Q: How does a nanobody grip a largely helical surface where lysines and arginines lie among aromatic rings and short strands? The target is ribosomal RNA small subunit methyltransferase G from an Acidobacteriota bacterium.

Target sequence: MSDALEIYKRELLRWNEKVNLIGPEARANLEEHVSEALSVAEILKPEREVLDFGTGGGLPAIPMAIVSPNARFHLVEADQKKWAFLKHVVRECRLNSVVYGDRLDRALTRFPPDLRFSLVTSRAVGSPEEWLPSLAPWMEPEGRAALFQGTADAEVMHHFRKVAVHKLQRGYLVTFHVEQQ

Starting nanobody: EVQLVESGGGLVQPGGSLRLSCAASGFTFSKYFMSWVRQAPGKGLEWVAVIFDDSDFADYVDSVKGRFTISRDNAKKSLYLQMNSLRAEDTAVYYCARVNSRYLGNDELGIDVRGQGTLVTVSS

Predicted structure:
Amino acid sequence: MSDALEIYKRELLRWNEKVNLIGPEARANLEEHVSEALSVAEILKPEREVLDFGTGGGLPAIPMAIVSPNARFHLVEADQKKWAFLKHVVRECRLNSVVYGDRLDRALTRFPPDLRFSLVTSRAVGSPEEWLPSLAPWMEPEGRAALFQGTADAEVMHHFRKVAVHKLQRGYLVTFHVEQQ
Amino acid sequence: EVQLVESGGGLVQPGGSLRLSCAASGFTFSKYFMSWVRQAPGKGLEWVAVIFDDSDFADYVDSVKGRFTISRDNAKKSLYLQMNSLRAEDTAVYYCARVNSRYLGNDELGIDVRGQGTLVTVSS
């Protein structure tokens, strides 16, 4: 488990020398970002099928996947250099994760029809009110969404009800429950 | 039609060198990441190396790092693999492969087109 985190951090920095996987702030404060992801995993306790949208260079989803062995993370990332990195890390860290190298709407057309998510996570993907509702049919009855945001505010999310705000060192985690209809 | 044609394989002694070439046609070569994959006798396909469309980044499976170099010439629509310090375990059919610009699901190699392959045999 801790070996996988060290592998992830090492490979992230190595690839990032040539590929823009993370920004300068995250590169300078990588340990803090990883520690935050681990703390969020304690709050969320990921299990079963989890979707992460806009995974990027893997923060926070990869650290959460590493410490959540009872969850399978489905990582949706459209940028080819970023999803190539994610595939590399899933292999090197031997994770039970699946990478989807496409836009969310196209990835949804390829999921097995029985797939249901207990949790959806996303960081820094704008306009969640435009994409999160499309996931409602794919959620378990008690499914949750968790968005990493710079503010505690949340837009109205059709089919999702805001239930909590958690203050993080670098912003907020805003959580929602799916409203089944 | 998309075609990838490999060449440069052959019989070589351990410690020797070979240079594989791949001629691409039927698609905009400069827009795709490219890869070499190989299949040893009785084994499945193994990823060997990848190079980005602009050549800014390349990576390799650990067993060939420091010995193999992937390169490309976008003007000539060609992909290359320089193989040095060859070992018996490098014996395989080597395939030139185009990396899928989109990846949906369980495709471990992430390639959508490959050539017919060129045989490399490393034997004393």

A: It has to cover nonpolar surface without cutting charged groups off from water or a partner. All structures and binding effects described here are computed, and none is measured. Numbering runs sequentially along each chain, without an antibody scheme.

Q: Each design makes replacements in the running best nanobody, initially the start. What does Tyr103Phe do in CDR3?

A: The start has no reliable pose, so Tyr103's contacts are unknown. The replacement is expected to enhance affinity and is carried forward. Phe103 packs against target Trp83, Lys87 and Val99, and forms a backbone-to-backbone hydrogen bond with target Gly101. Removing the hydroxyl may make the ring easier to bury in this background.

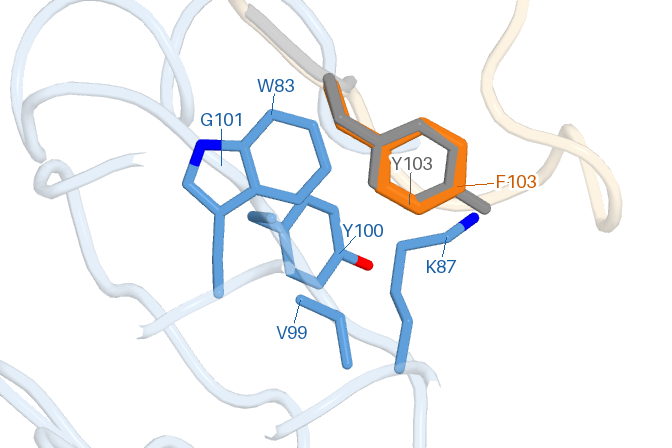
Tyr103Phe, with the old side chain gray, the new one orange, and target residues including Trp83, Lys87 and Val99 blue. These views use one predicted model apiece and draw its polar contacts as dashes; the text follows the consensus of the predictions, so the two can differ.

Q: What about Phe57Tyr in CDR2?

A: Phe57 rests against target Trp15, Lys18 and Val19. The predicted effect is strongly negative, and no dependable pose emerges. A hydroxyl may be costly against this mostly nonpolar patch.

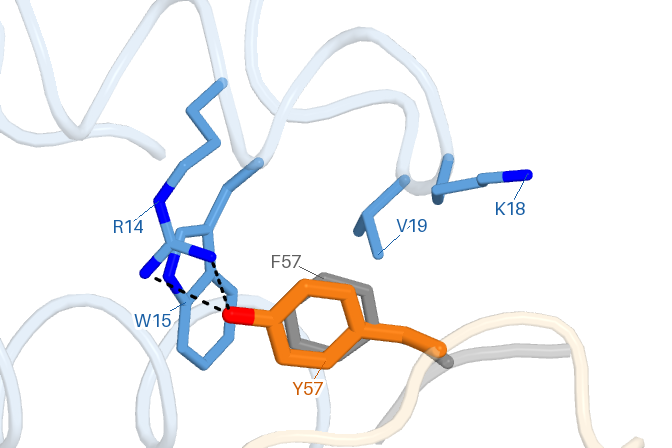
Phe57Tyr beside target Trp15, Lys18 and Val19.

Q: And Phe57Tyr together with Arg102Tyr and Leu109Ala?

A: Beyond Phe57's patch, CDR3's Arg102 meets target Asp102 and the like-charged Arg106, while binder Leu109 grazes target Lys87. This design is expected to be a much weaker binder and cannot be placed reliably. Phe57Tyr could account for that alone, so the other replacements cannot be judged.

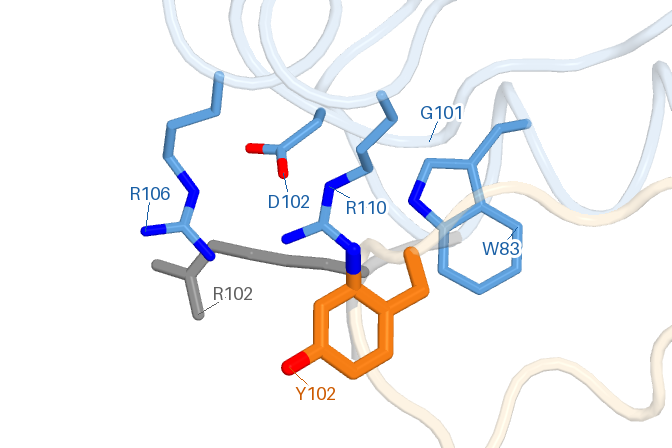
Arg102Tyr near target Asp102, Arg106 and Arg110.

Q: How does Phe57Asn fare?

A: It removes the ring lying on target Trp15, Lys18 and Val19, and is expected to reduce affinity sharply. The pose becomes uncertain. Asparagine is small and polar, so this result and the tyrosine one both suggest a preference for nonpolar side chains.

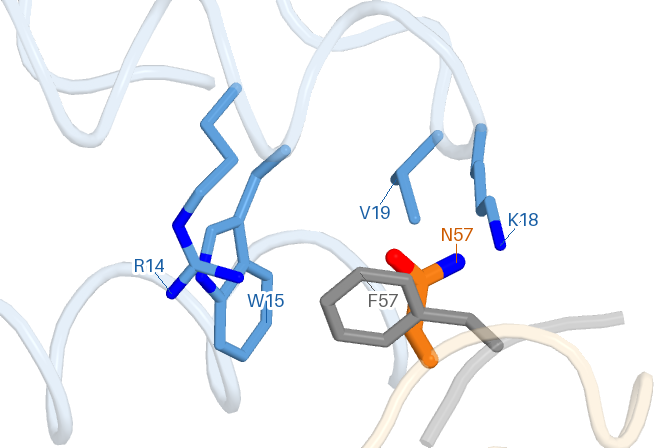
Phe57Asn with target Trp15, Lys18 and Val19.

Q: What happens with Phe33Tyr in CDR1?

A: Phe33 lies against target Gln80 and Lys81. The predicted effect is negative and large, with no settled pose. The added hydroxyl may lack room or a hydrogen-bond partner.

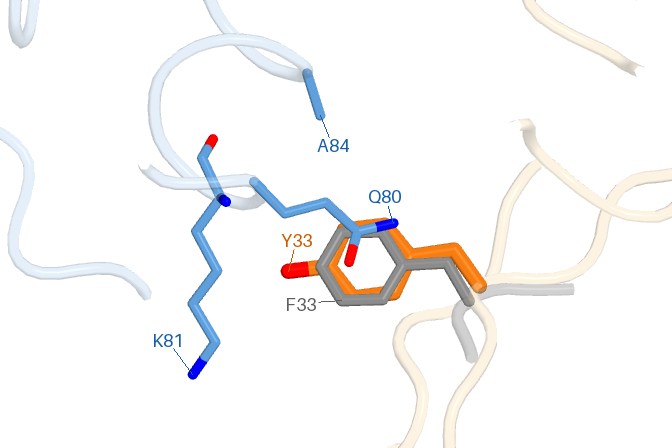
Phe33Tyr beside target Gln80, Lys81 and Ala84.

Q: Suppose Asp56Ser is paired with Phe103Tyr?

A: CDR2's Asp56 only brushes target Lys18, while Phe103 sits on target Trp83, Lys87 and Val99. Predicted affinity is about unchanged, so the running best stays. Ser56 lightly touches target Lys18 and Lys81, and Tyr103 keeps phenylalanine's contacts, though binder Glu108 loses a backbone hydrogen bond to target Lys87. Tyrosine can therefore fit at 103 in some settings, but the contacts do not explain why it is tolerated here.

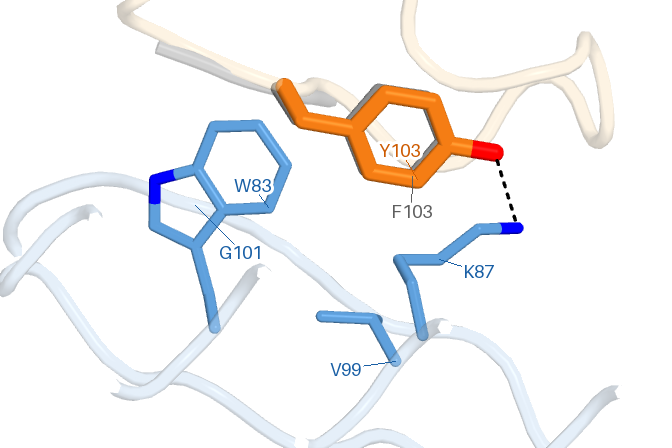
Phe103Tyr among target Trp83, Lys87, Val99 and Gly101.

Q: What does Phe33Ser do?

A: It takes away the ring next to target Gln80 and Lys81. The design is expected to be a far weaker binder, without a trustworthy pose. Since tyrosine also fares badly, this position seems to want bulk without a polar tip.

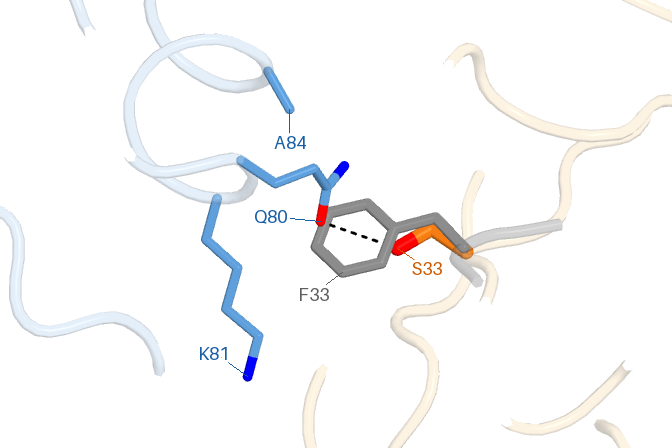
Phe33Ser near target Gln80, Lys81 and Ala84.

Q: How about Arg102Phe, Phe103Tyr and Gly105Asp, all in CDR3?

A: Arg102 contacts target Asp102 and Arg106, Phe103 occupies the target's Trp83 patch, and Gly105 shares a backbone hydrogen bond with target Val99. Together the replacements are expected to reduce affinity greatly, leaving the pose unresolved. A side chain at 105 might disturb the backbone pairing, but no single cause is isolated.

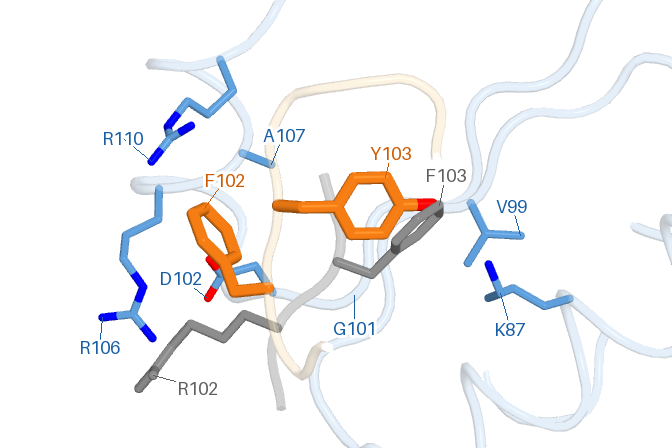
Phe103Tyr and Arg102Phe, laid onto the earlier design's pose, near target Val99, Asp102 and Arg106.

Q: What comes of Phe52Tyr, Asp53Gly and Phe57Leu in CDR2?

A: Phe52 packs against target Trp15, Val19 and Lys81, Asp53 skims that lysine, and Phe57 covers target Trp15, Lys18 and Val19. The predicted effect is positive, making this the running best.

Tyr52 now meets target Trp15 and Ala84, Leu57 keeps target Trp15 and Lys18, and Gly53 has no steady contact. Binder Asp54 switches its salt bridge from target Lys81 to Lys18, binder Phe33 reaches target Ala84, and binder Asp56 gains a backbone hydrogen bond to target Arg14. Binder Asp59 loses its salt bridge to that arginine, while binder Asp62 escapes the like charge of target Glu92. The loop appears to reseat, perhaps helped by glycine's flexibility, though this design cannot apportion credit.

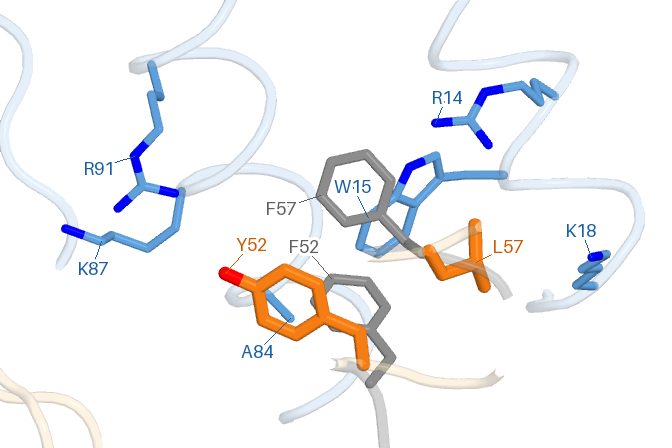
Phe52Tyr and Phe57Leu, with the old binder laid onto the new pose, near target Trp15, Lys18 and Ala84.

Q: What does Phe103Tyr do alone in this background?

A: Phe103 still contacts target Trp83, Lys87, Val99 and Gly101. Tyrosine is expected to reduce affinity markedly, and no reliable pose remains. Given the neutral result alongside Asp56Ser, the hydroxyl's cost seems to depend on the rest of the binder.

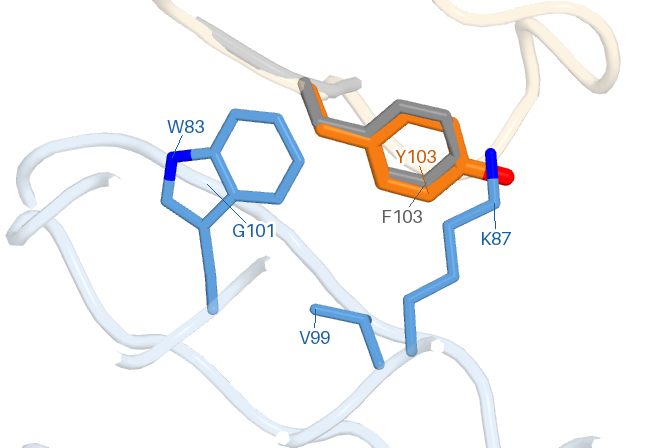
Phe103Tyr beside target Trp83, Lys87 and Val99.

Q: And Tyr52Phe?

A: Tyr52 leans on target Trp15 and Ala84. Without its hydroxyl, the design is expected to be a much weaker binder, with an uncertain pose. The hydroxyl thus appears important in this loop, although no hydrogen bond to the target explains why.

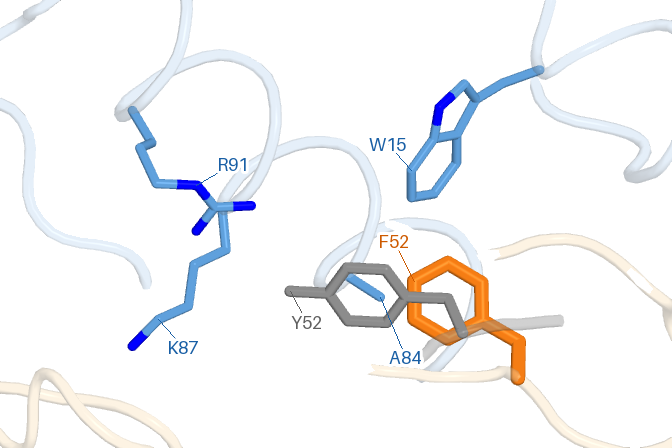
Tyr52Phe with target Trp15, Ala84, Lys87 and Arg91.

Q: What about Asp59Thr, Phe103Tyr and Gly105Gln?

A: CDR2's Asp59 hydrogen-bonds to target His88 and forms a salt bridge with Arg91, close to the target's Glu92. Phe103 and Gly105 pair with the target backbone at Gly101 and Val99. The predicted effect is heavily negative, and the binder has no clear placement. Losing the salt bridge may contribute, but Phe103Tyr alone already does great harm here.

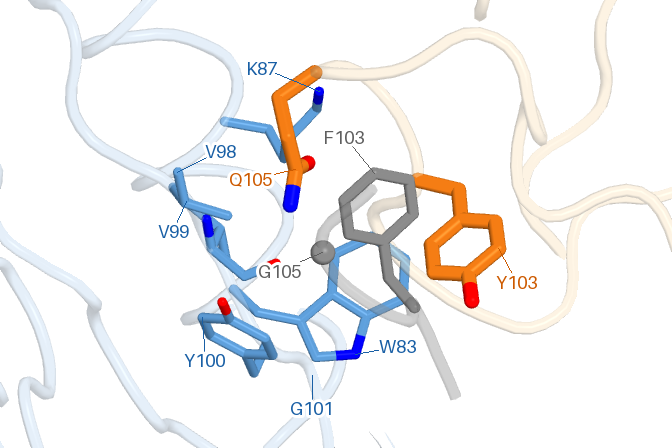
Gly105Gln and Phe103Tyr, laid onto the earlier design's pose, near target Trp83, Val99 and Tyr100.

Q: How does Leu57Phe turn out?

A: Leu57 touches target Trp15 and Lys18. Restoring the ring is expected to reduce affinity substantially, with no dependable pose. Phenylalanine fits the earlier loop, so it may be too bulky or rigid once Tyr52 and Gly53 are present.

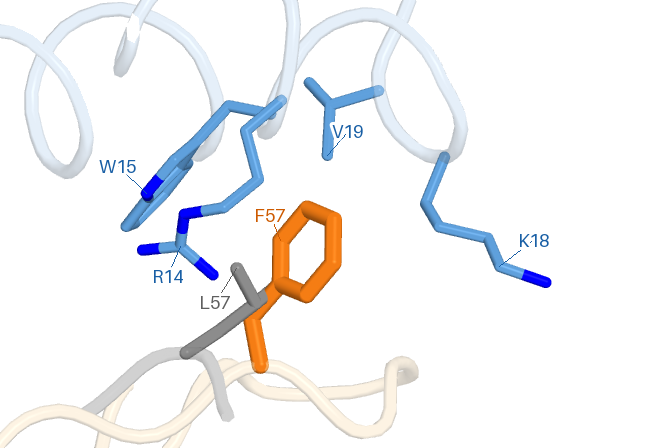
Leu57Phe near target Trp15, Lys18 and Val19.

Q: What does Tyr52Arg do?

A: It replaces the ring on target Trp15 and Ala84. The predicted effect is severely negative, and the pose is unresolved. A flexible cation probably packs less well and may be repelled by the target's nearby lysines and arginines.

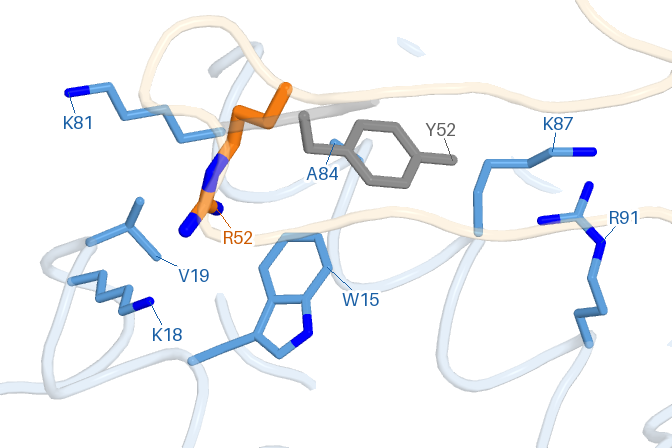
Tyr52Arg, laid onto the earlier design's pose, among target Trp15, Lys81, Ala84 and Lys87.

Q: And Arg102Lys with Gly105Tyr?

A: Arg102 lies against target Asp102 and Arg106, and Gly105 bonds to the backbone of target Val99. This is expected to be a far weaker binder, lacking a settled pose. Tyrosine may crowd the strand, or lysine may not reproduce arginine's flat contact surface. The two effects cannot be separated.

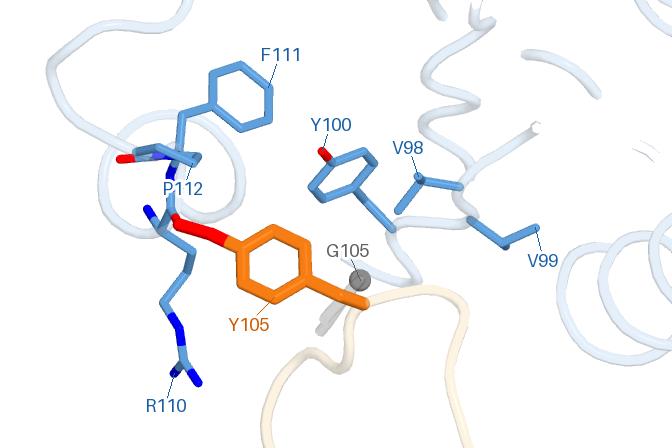
Gly105Tyr beside target Val99, Tyr100 and Arg110.

Q: What happens with Leu57Met and Leu104Asp?

A: Leu57 sits on target Trp15 and Lys18, and CDR3's Leu104 rests against target Arg110. The pair is expected to enhance affinity greatly, and this design becomes the running best. Met57 keeps the same partners. Asp104 retains the packing and adds a salt bridge with Arg110, while binder Asn106 gains a hydrogen bond to target Tyr100. Charge pairing is a plausible reason, but methionine's flexibility may also help, and neither replacement is tested alone.

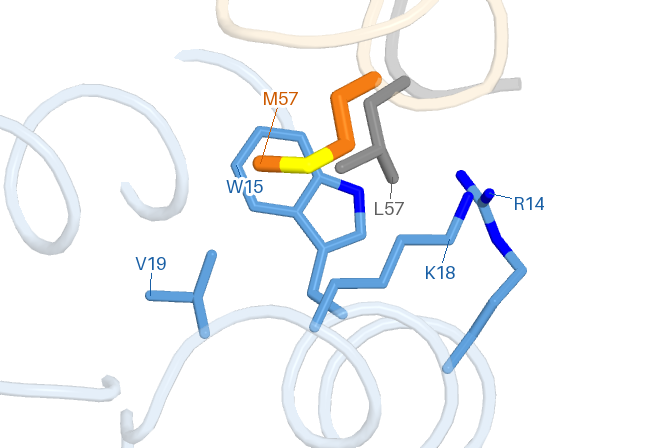
Leu57Met with target Arg14, Trp15, Lys18 and Val19.

Q: How does Phe103Val fare?

A: Phe103 spans target Trp83, Lys87 and Val99, with backbone hydrogen bonds to target Gly101 and Arg110. The predicted effect is strongly negative. Val103 keeps only the Trp83 contact and the Gly101 bond. Binder Arg102 stops packing against target Arg106, and binder Asn106 trades its bond to target Tyr100 for a backbone hydrogen bond to target Lys87. Valine is probably too short to fill the patch.

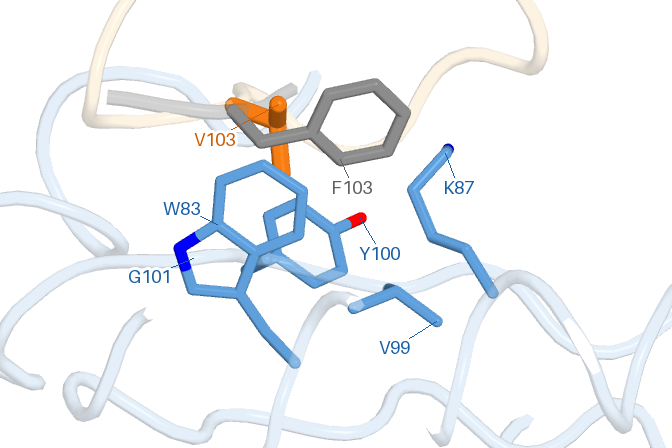
Phe103Val among target Trp83, Lys87, Val99 and Gly101.

Q: Which design is best overall?

A: The one carrying Phe52Tyr, Asp53Gly, Phe57Met, Tyr103Phe and Leu104Asp. It is expected to be a much stronger binder than the start, and its interface is modelled with confidence.

Its sequence: EVQLVESGGGLVQPGGSLRLSCAASGFTFSKYFMSWVRQAPGKGLEWVAVIYGDSDMADYVDSVKGRFTISRDNAKKSLYLQMNSLRAEDTAVYYCARVNSRFDGNDELGIDVRGQGTLVTVSS

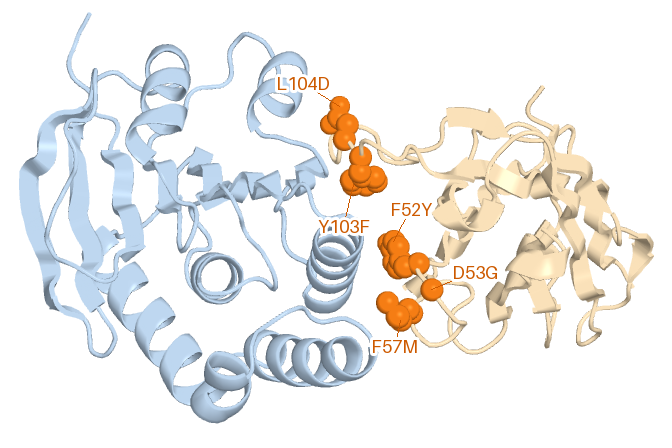
The whole final complex, with the target pale blue, the binder pale orange and side chains that differ from the start as orange spheres.

Q: What does this target want from a binder?

A: The predictions favor nonpolar packing bordered by complementary charges. Binder Phe103 covers target Trp83, Lys87 and Val99, and binder Phe33 covers target Gln80, Trp83 and Ala84. Around target Trp15, they favor binder Tyr52 with leucine or methionine at 57, in a loop containing Gly53.

Binder Asp54 and Asp56 pair with target Lys18, binder Asp104 with target Arg110, and binder Asp59 hydrogen-bonds to target His88. The framework's Trp47, Asp62 and Lys65 meet target Arg91, Arg94 and Glu92, respectively. CDR3 pairs with the target's strand through its backbone at 103 and 105. Keeping binder Arg102 and Gly105 looks prudent, though both are replaced only in combinations.

The predictions disfavor tyrosine or serine at 33, phenylalanine or arginine at 52 in the reseated loop, polar side chains or a restored ring at 57, and valine or, in most settings, tyrosine at 103.